# Substitutions in an antibody Fv against NrdH-redoxin

The target is NrdH-redoxin from Bacillota: MDLKQVIFFAQKNGYETVEKLNNWNGYECYEPIMDSKKETEIGPPLLILVKGDKIRMSTPEEAFQQMDKC

The starting Fv, with heavy (H:) and light (L:) chains each numbered sequentially, is: VH: EVKLQESGPSLVKPSQTLSLTCSVTGDSISLDSWSWIRQFPGNRLEYMGFVNFDGSTHYNPSLKSRISITRDTSKNQYYLDLNSVTTEDTAVYYCANNILDYWGQGTTVTVSS VL: DIELTQSPATLSVTPGNSVSISCRASQSLLTKFKINLLFWYQQKSHESPRLLIKYASELASGIPSRFSGSGSGTDFTLSINSVETEDLAVYFCQQSITSSDTFGGGTKLEIK

Computed backbone of the complex, before any changes:
């Protein structure tokens, strides 16, 4: 799945863009990035997970597990 | 594979509330955003609104006072409620993911007195 | 609201010939990331819309290569090379640059 499609998914879910992270558990992982002028960054981080043609938001637990492997 | 299926009544009387269910399989609805679209006689498509992964909603301004989109993540379903319907609400109603690449088969709703 | 104007409203074509369908947007659909948020759908009788073209020019999975998309900003074209009888359908463009998606009025392709 190319980066343009991941950015579009992020935008439809209320984010502005993404940043690629290390792969985790067979997923390509992306950090969704908020528009800096729009809201504060309070709350647990979520990721965007890609495997094959499938794209979704992570759970909070998946996000913590990815961060722990860094 | 994500699959969506609409269900609900095919006939609703004017002034009543139209209530539809979208059942989703192959993905958890808590991990994406989900939309309702309708198609009028004569082919015109209208985007009605969506429910976000966090449960927040966005509605087409033309429907804002009448529309409610809700979900039940334990049943993996989301819902459309359209209040105070008229014959102008007669349409085929589709559920879809919010990027509009997975659509249900559509359900025809007729509003008739 | 972003208006999408499709032309023509109806096309009639002999199988084997090629056609083009125009979609014009009332404002640019090109994001700051250089992505055109313009999509094309095919809808056959008694079916839901099927995605044909993503991001103005990218062929969706499972779609025959006789379909193609072009354009950027406000002017977009769907082309069907060597039309087949199963291509009888209504074709819609759709924008997603705002949170309220809008659709073009549709183009009905008829087979002679």
């Amino acid at each position: 799945m190319d980066l343009k499609q991941v950015i579009f998914f992020a935008q439809k879910n209320g984010y502005e863009t993404v940043e690629k992270l290390n792969n985790w558990n067979g997923y390509e992982c992306y950090e969704p990035i908020m528009d800096s002028k729009k809201e504060t960054e309070i709350g647990p981080p979520l990721l965007i997970l890609v495997k094959g043609d499938k794209i979704r938001m992570s759970t909070p637990e998946e996000a913590f597990q990815q961060m722990d492997k860094c | 594979e994500v699959k969506l299926q609409e269900s609900g009544p095919s006939l609703v009387k004017p002034s009543q509330t139209l209530s539809l269910t979208c059942s989703v399989t192959g993905d958890s609805i808590s991990l994406d955003s989900w939309s309702w679209i309708r198609q009028f006689p004569g082919n015109r498509l209208e985007y009605m609104g969506f429910v976000n992964f966090d449960g927040s909603t966005h509605y087409n301004p033309s429907l804002k006072s009448r529309i409610s989109i809700t979900r039940d993540t334990s049943k993996n379903q989301y819902y459309l409620d359209l209040n105070s319907v008229t014959t102008e609400d007669t349409a085929v109603y589709y559920c879809a993911n919010n990027i509009l690449d997975y659509w249900g088969q559509g359900t025809t709703v007729t509003v008739s007195s | 609201d972003i208006e999408l104007t499709q032309s023509p409203a109806t096309l009639s074509v002999t199988p084997g010939n090629s056609v083009s369908i125009s979609c014009r947007a009332s404002q640019s659909l090109l994001t700051k990331f250089k992505i055109n948020l313009l999509f094309w759908y095919q809808q056959k009788s008694h079916e839901s819309p099927r995605l044909l073209i993503k991001y103005a020019s990218e062929l969706a999975s499972g779609i025959p290569s006789r379909f193609s998309g072009s354009g950027s900003g406000t002017d977009f074209t769907l082309s069907i090379n060597s039309v087949e009888t199963e291509d009888l359908a209504v074709y819609f463009c759709q924008q997603s640059i705002t949170s309220s998606d809008t659709f073009g009025g549709g183009t009905k392709l008829e087979i002679k």

All structures and binding effects here come from computed models of the complex, not from measurements.

## The polar contacts and CDR-L2

The first variant combines H:p.Asp27Glu, H:p.Ser33Thr and L:p.Asp101Asn. In the parent, meaning the best design so far, H:Asp27 and L:Asp101 form salt bridges with target Lys54 and Lys12, respectively, and H:Ser33 hydrogen-bonds to target Asn13. The combination is predicted to bind far worse. It has no reliable pose, so lost charge pairing and crowding beside Asn13 are only possible explanations. The parent stays.

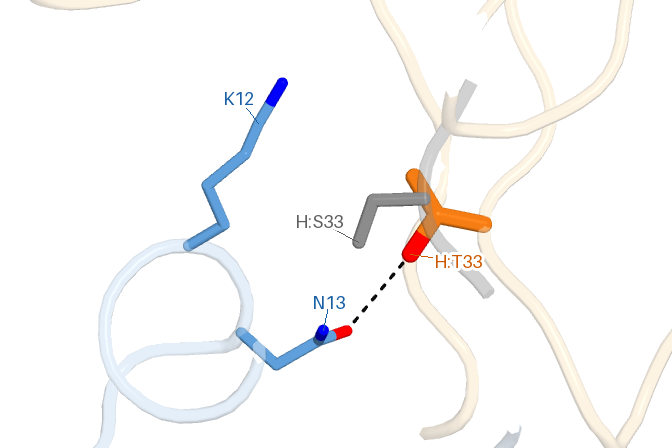
H:p.Ser33Thr is shown beside target Lys12 and Asn13, with the old side chain gray, the new one orange and target residues blue. Dashes in these pictures mark polar contacts in a single prediction; some don't hold up in repeat predictions, and the text doesn't count them.

L:p.Ser57Asp changes a CDR-L2 residue that makes no lasting contact with the target. Our model estimates that it boosts binding, and it becomes the parent. The aspartate makes no lasting contact either, so the contacts do not explain the gain.

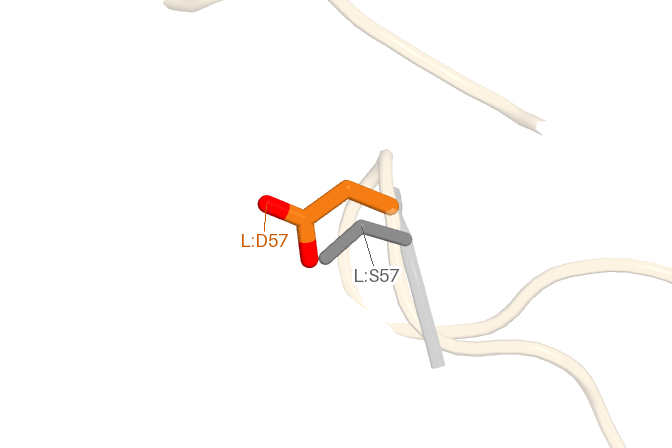
L:p.Ser57Asp is shown with no target residue near enough to draw.

Next come H:p.Asp32Glu, H:p.Asn98Asp and L:p.Tyr55Lys. H:Asp32 rests against target Phe9, H:Asn98 against target Lys12, and L:Tyr55 across target Lys4, Gln5 and Phe8. Placed in the parent, these substitutions shift predicted binding very unfavorably and are dropped. The model cannot place this variant with confidence. Trading a broad aromatic ring for a positive charge near target Lys4 may hurt, but that substitution is not tested alone.

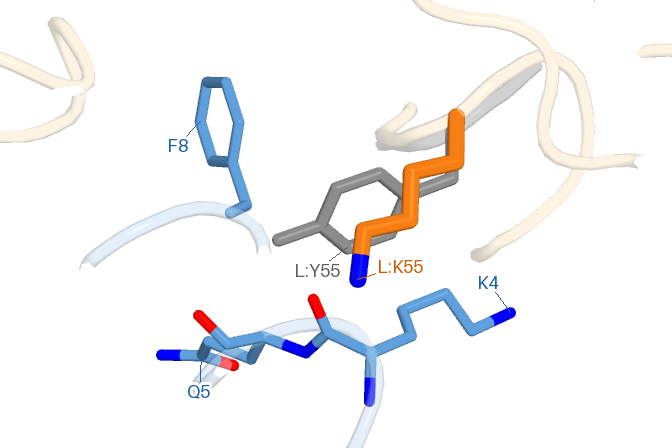
L:p.Tyr55Lys is laid onto the parent's pose beside target Lys4, Gln5 and Phe8.

## Around target Phe8 and the CDR-L1 edge

Consider H:p.Leu31Ile, H:p.Ser33Gly and L:p.Phe39Leu. H:Leu31 lies against target Arg56 and Met57, sharing a backbone hydrogen bond with the latter. H:Ser33 bonds to target Asn13, and L:Phe39 touches target Phe8. Together they are expected to worsen binding greatly, so the parent stays. No dependable pose emerges. Glycine removes a hydroxyl, leucine removes an aromatic face, and isoleucine branches close to the backbone, any of which could contribute.

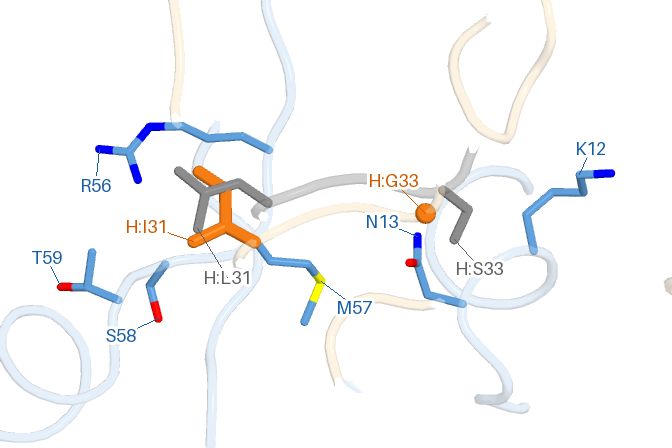
H:p.Leu31Ile and H:p.Ser33Gly appear with target Lys12, Asn13 and Arg56 through Thr59.

H:p.Ile99Thr alters a CDR-H3 residue nestled against target Phe8 and Lys12. Our model estimates that it improves binding, and it is carried forward. Threonine touches the same two residues. It keeps isoleucine's branched shape while being smaller and more polar, which may suit a spot shared by an aromatic ring and a charged side chain, although no new hydrogen bond appears.

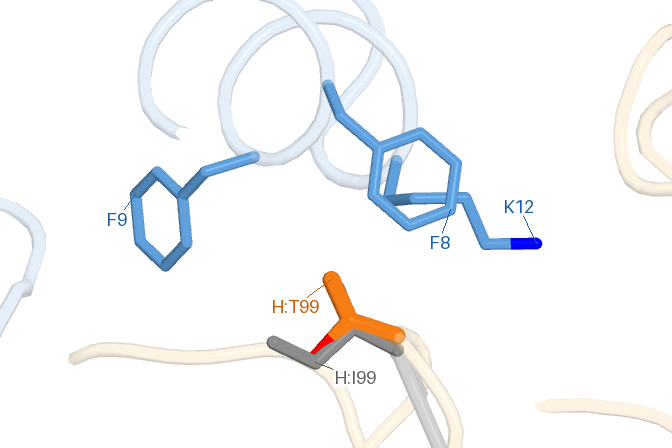
H:p.Ile99Thr is shown with target Phe8, Phe9 and Lys12.

The next variant carries L:p.Thr31Ser, L:p.Phe33Gln and L:p.Ile97Leu. Of the old residues, only L:Phe33 consistently touches the target, at Glu16 and Thr17. Added to the parent, the trio shifts predicted binding favorably, and all three are kept.

L:Gln33 now leans on target Ile7 and hydrogen-bonds to target Gln11 and Glu16. Nearby, L:Ile35 gains contact with target Ile7, while L:Lys32 loses its salt bridge to target Glu16. An amide can donate and accept hydrogen bonds, so it plausibly suits this polar patch better than a phenyl ring does. Its effect cannot be separated from those of the other two substitutions.

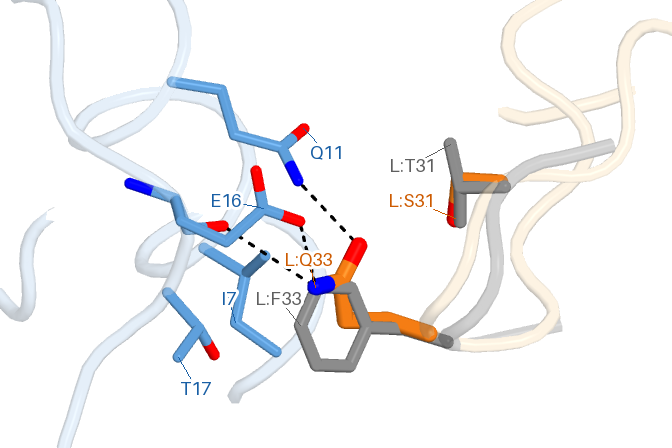
L:p.Phe33Gln and L:p.Thr31Ser appear with target Ile7, Gln11, Glu16 and Thr17.

## CDR-H1 and the light-chain framework

Consider H:p.Leu31His, H:p.Asp32Gln and L:p.Ser100Ile. H:Leu31 sits on target Arg56 and Met57, H:Asp32 touches target Phe9, and L:Ser100 has no regular target partner. Predicted binding stays about the same, and the variant is not adopted. H:His31 keeps the Arg56 contact and the backbone bond to Met57, but no longer packs against Met57. H:Gln32 still touches Phe9, and L:Ile100 finds no partner. H:Thr99 gains target Phe9 as L:Tyr55 loses target Gln5, so small changes may cancel.

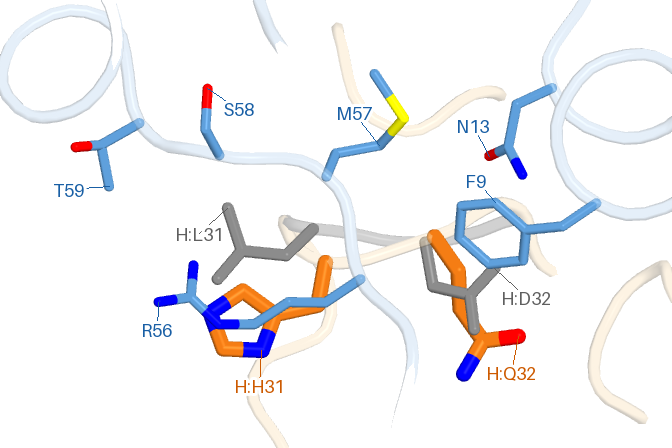
H:p.Leu31His and H:p.Asp32Gln are shown with target Phe9, Asn13 and Arg56 through Thr59.

H:p.Leu31His and H:p.Asp32Gln return with H:p.Ser56Gly, which changes a CDR-H2 serine lacking any stable target contact. Our model estimates essentially no change in binding, and the parent stays. H:His31 and H:Gln32 behave as before, and the glycine does not engage the target. L:Ser96 gains a hydrogen bond to target Lys12, while H:Asn52, L:Ile35 and L:Tyr55 lose packing against target Asn13, Ile7 and Gln5, respectively. The preserved backbone bond may help explain why histidine is tolerated in both variants.

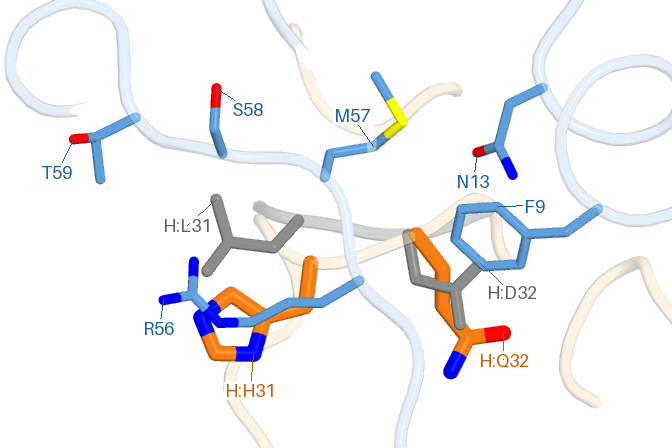
Target Phe9, Asn13 and Arg56 through Thr59 are drawn around H:p.Leu31His and H:p.Asp32Gln.

L:p.Lys54Arg changes a framework residue that only grazes target Gln5. Placed in the parent, it leaves predicted binding about where it was and is not kept. Arginine brushes Gln5 just as lightly, so keeping the charge at this marginal contact probably changes little.

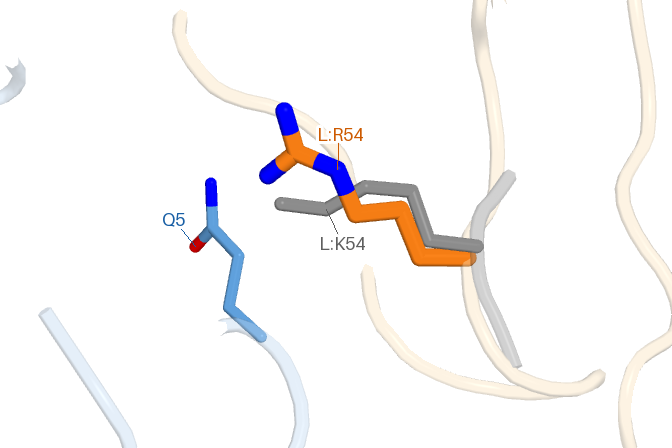
L:p.Lys54Arg is shown beside target Gln5.

Consider H:p.Asp32Gln alone, replacing the aspartate that lies against target Phe9. It is predicted to worsen binding and is dropped. The glutamine now touches target Arg56 instead. H:Ser33 loses its backbone hydrogen bond to target Asn13, and L:Ile35 and L:Tyr55 lose target Ile7 and Gln5, respectively. Glutamine stays on Phe9 in both variants containing H:His31, which suggests that its effect depends on its neighbor.

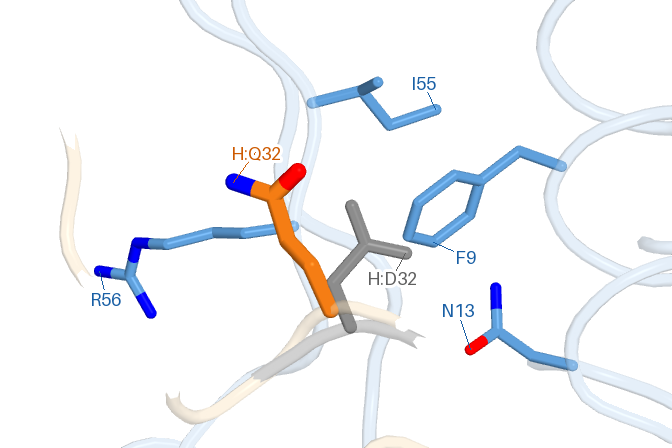
H:p.Asp32Gln appears with target Phe9, Asn13, Ile55 and Arg56.

## Around target Lys12 and Asn13

H:p.Leu31Asp, H:p.Phe53Tyr and L:p.Ser96Leu come together. H:Leu31 contacts target Arg56 and Met57, H:Phe53 sits among target Asn13, Tyr15, Leu46 and Met57, and L:Ser96 touches target Phe8. Our model estimates greatly diminished binding, so the parent stays. Without a trustworthy pose, the cause is uncertain. A charge and a hydroxyl near nonpolar Met57 could be costly to bury, and leucine could crowd Phe8.

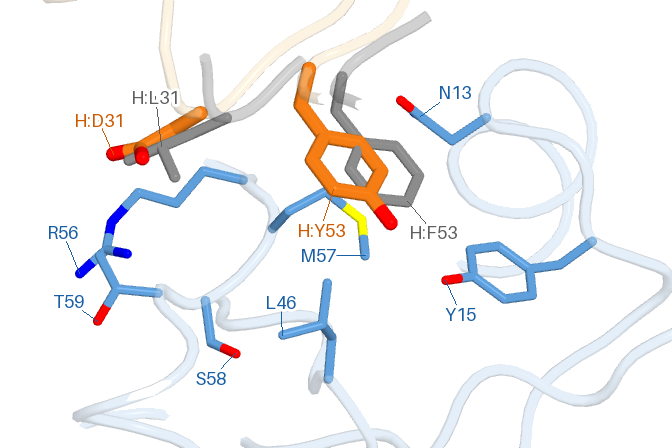
H:p.Phe53Tyr and H:p.Leu31Asp are laid onto the parent's pose beside target Asn13, Tyr15, Leu46 and Arg56 through Thr59.

H:p.Asn52Tyr replaces a CDR-H2 residue that touches target Asn13 and hydrogen-bonds to its backbone. In the parent, it leaves modelled binding roughly unchanged and is not adopted. Tyrosine gives up the hydrogen bond but covers both Asn13 and Gly14 of the target, so broader packing may compensate.

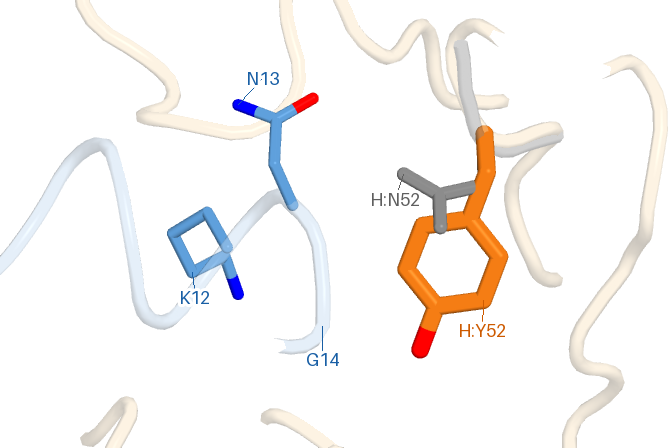
H:p.Asn52Tyr is shown with target Lys12, Asn13 and Gly14.

Consider H:p.Asn52Phe, H:p.Asn98His and L:p.Asp101Asn. H:Asn52 and H:Asn98 bond to the backbones of target Asn13 and Lys12, respectively, while L:Asp101 pairs with that lysine's charge. The set is expected to worsen binding sharply and is discarded. No convincing pose is found. Since tyrosine is tolerated in place of H:Asn52, the two substitutions around Lys12 are likelier causes, though neither is isolated.

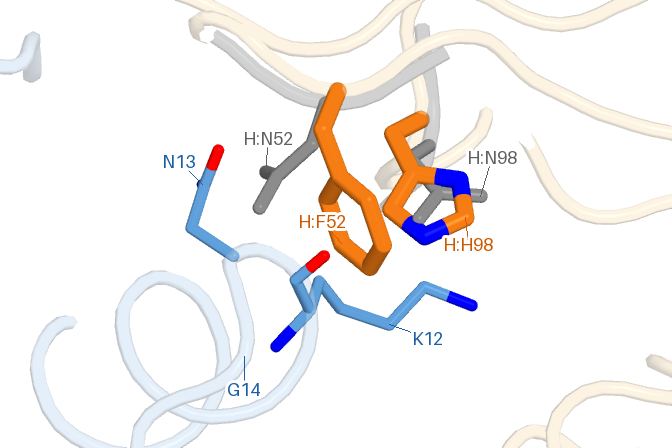
H:p.Asn52Phe and H:p.Asn98His appear with target Lys12, Asn13 and Gly14.

H:p.Ser33Asn changes a serine that hydrogen-bonds to target Asn13 through both backbone and side chain. Our model estimates that it diminishes binding greatly, and the parent stays. The asparagine still touches Asn13 but bonds to the backbone of target Lys12 instead. H:Asn52 loses both its interactions with Asn13, and H:Leu31 loses its packing against target Met57. The larger side chain seems to disrupt a closely fitted network.

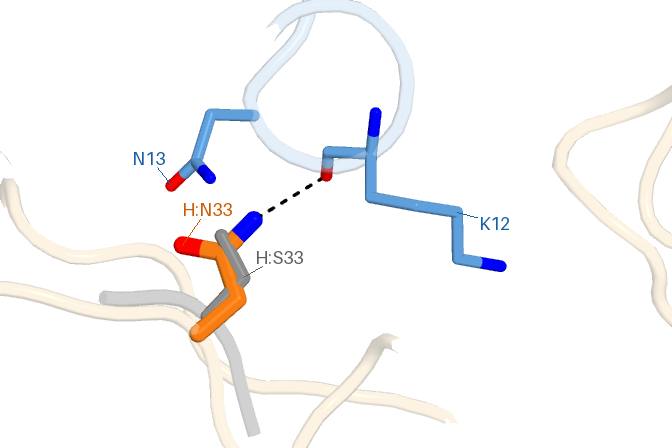
H:p.Ser33Asn is shown beside target Lys12 and Asn13.

L:p.Ser96Phe replaces the CDR-L3 serine lying against target Phe8. Placed in the parent, it shifts predicted binding very unfavorably and is dropped. The ring reaches both Phe8 and Lys12 of the target, but H:Ser33 loses its backbone bond to target Asn13, and L:Ile35 loses target Ile7. Extra bulk here probably nudges the target away from other partners.

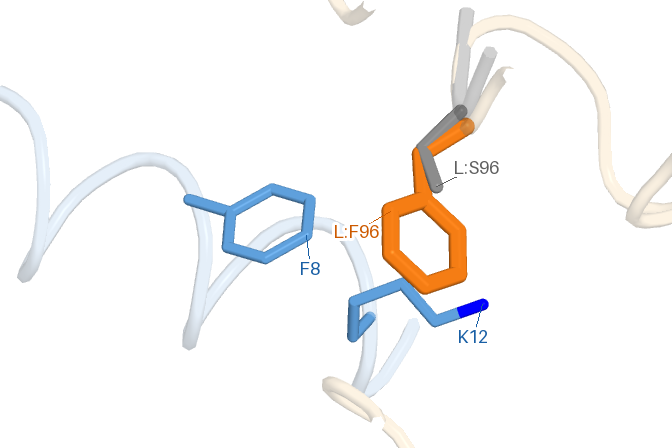
L:p.Ser96Phe is shown with target Phe8 and Lys12.

## The whole interface

The best design carries H:p.Ile99Thr, L:p.Thr31Ser, L:p.Phe33Gln, L:p.Ser57Asp and L:p.Ile97Leu. It is predicted to bind far better than the starting Fv, with a confidently modelled interface.

Its sequence is: VH: EVKLQESGPSLVKPSQTLSLTCSVTGDSISLDSWSWIRQFPGNRLEYMGFVNFDGSTHYNPSLKSRISITRDTSKNQYYLDLNSVTTEDTAVYYCANNTLDYWGQGTTVTVSS VL: DIELTQSPATLSVTPGNSVSISCRASQSLLSKQKINLLFWYQQKSHESPRLLIKYADELASGIPSRFSGSGSGTDFTLSINSVETEDLAVYFCQQSLTSSDTFGGGTKLEIK

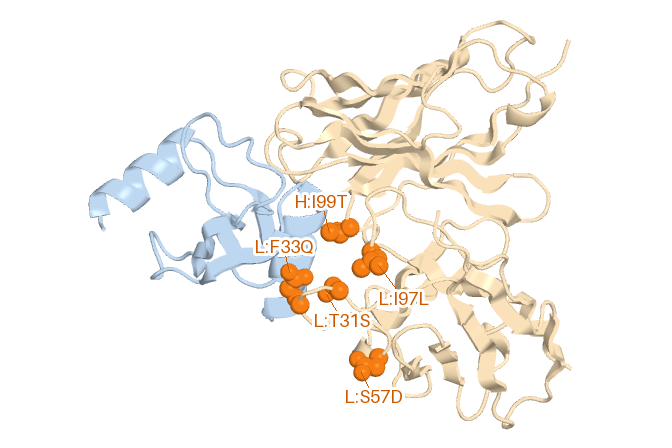
The whole complex shows the target in pale blue and the Fv in pale orange, with side chains that differ from the start as orange spheres.

The predictions favor a binder that surrounds target Phe8 with aromatic and nonpolar side chains, here L:Leu37, L:Phe39 and L:Tyr55, alongside the smaller, polar H:Thr99 and L:Ser96. Target Lys12 and Asn13 are met by an acid at L:Asp101, an amide at H:Asn98 and a small hydroxyl side chain at H:Ser33. Hydrophobic H:Leu31 and H:Phe53 cover the patch around target Met57, while L:Gln33 supplies hydrogen bonds to target Gln11 and Glu16. Several of these preferences rest only on contacts or combined substitutions. L:Asp57 is favored on its own, without a direct contact.

The models tolerate tyrosine in place of H:Asn52 and arginine in place of L:Lys54. They argue against adding bulk at H:Ser33 or L:Ser96, against H:p.Asp32Gln alone and, less directly, against removing the negative charge that faces target Lys12.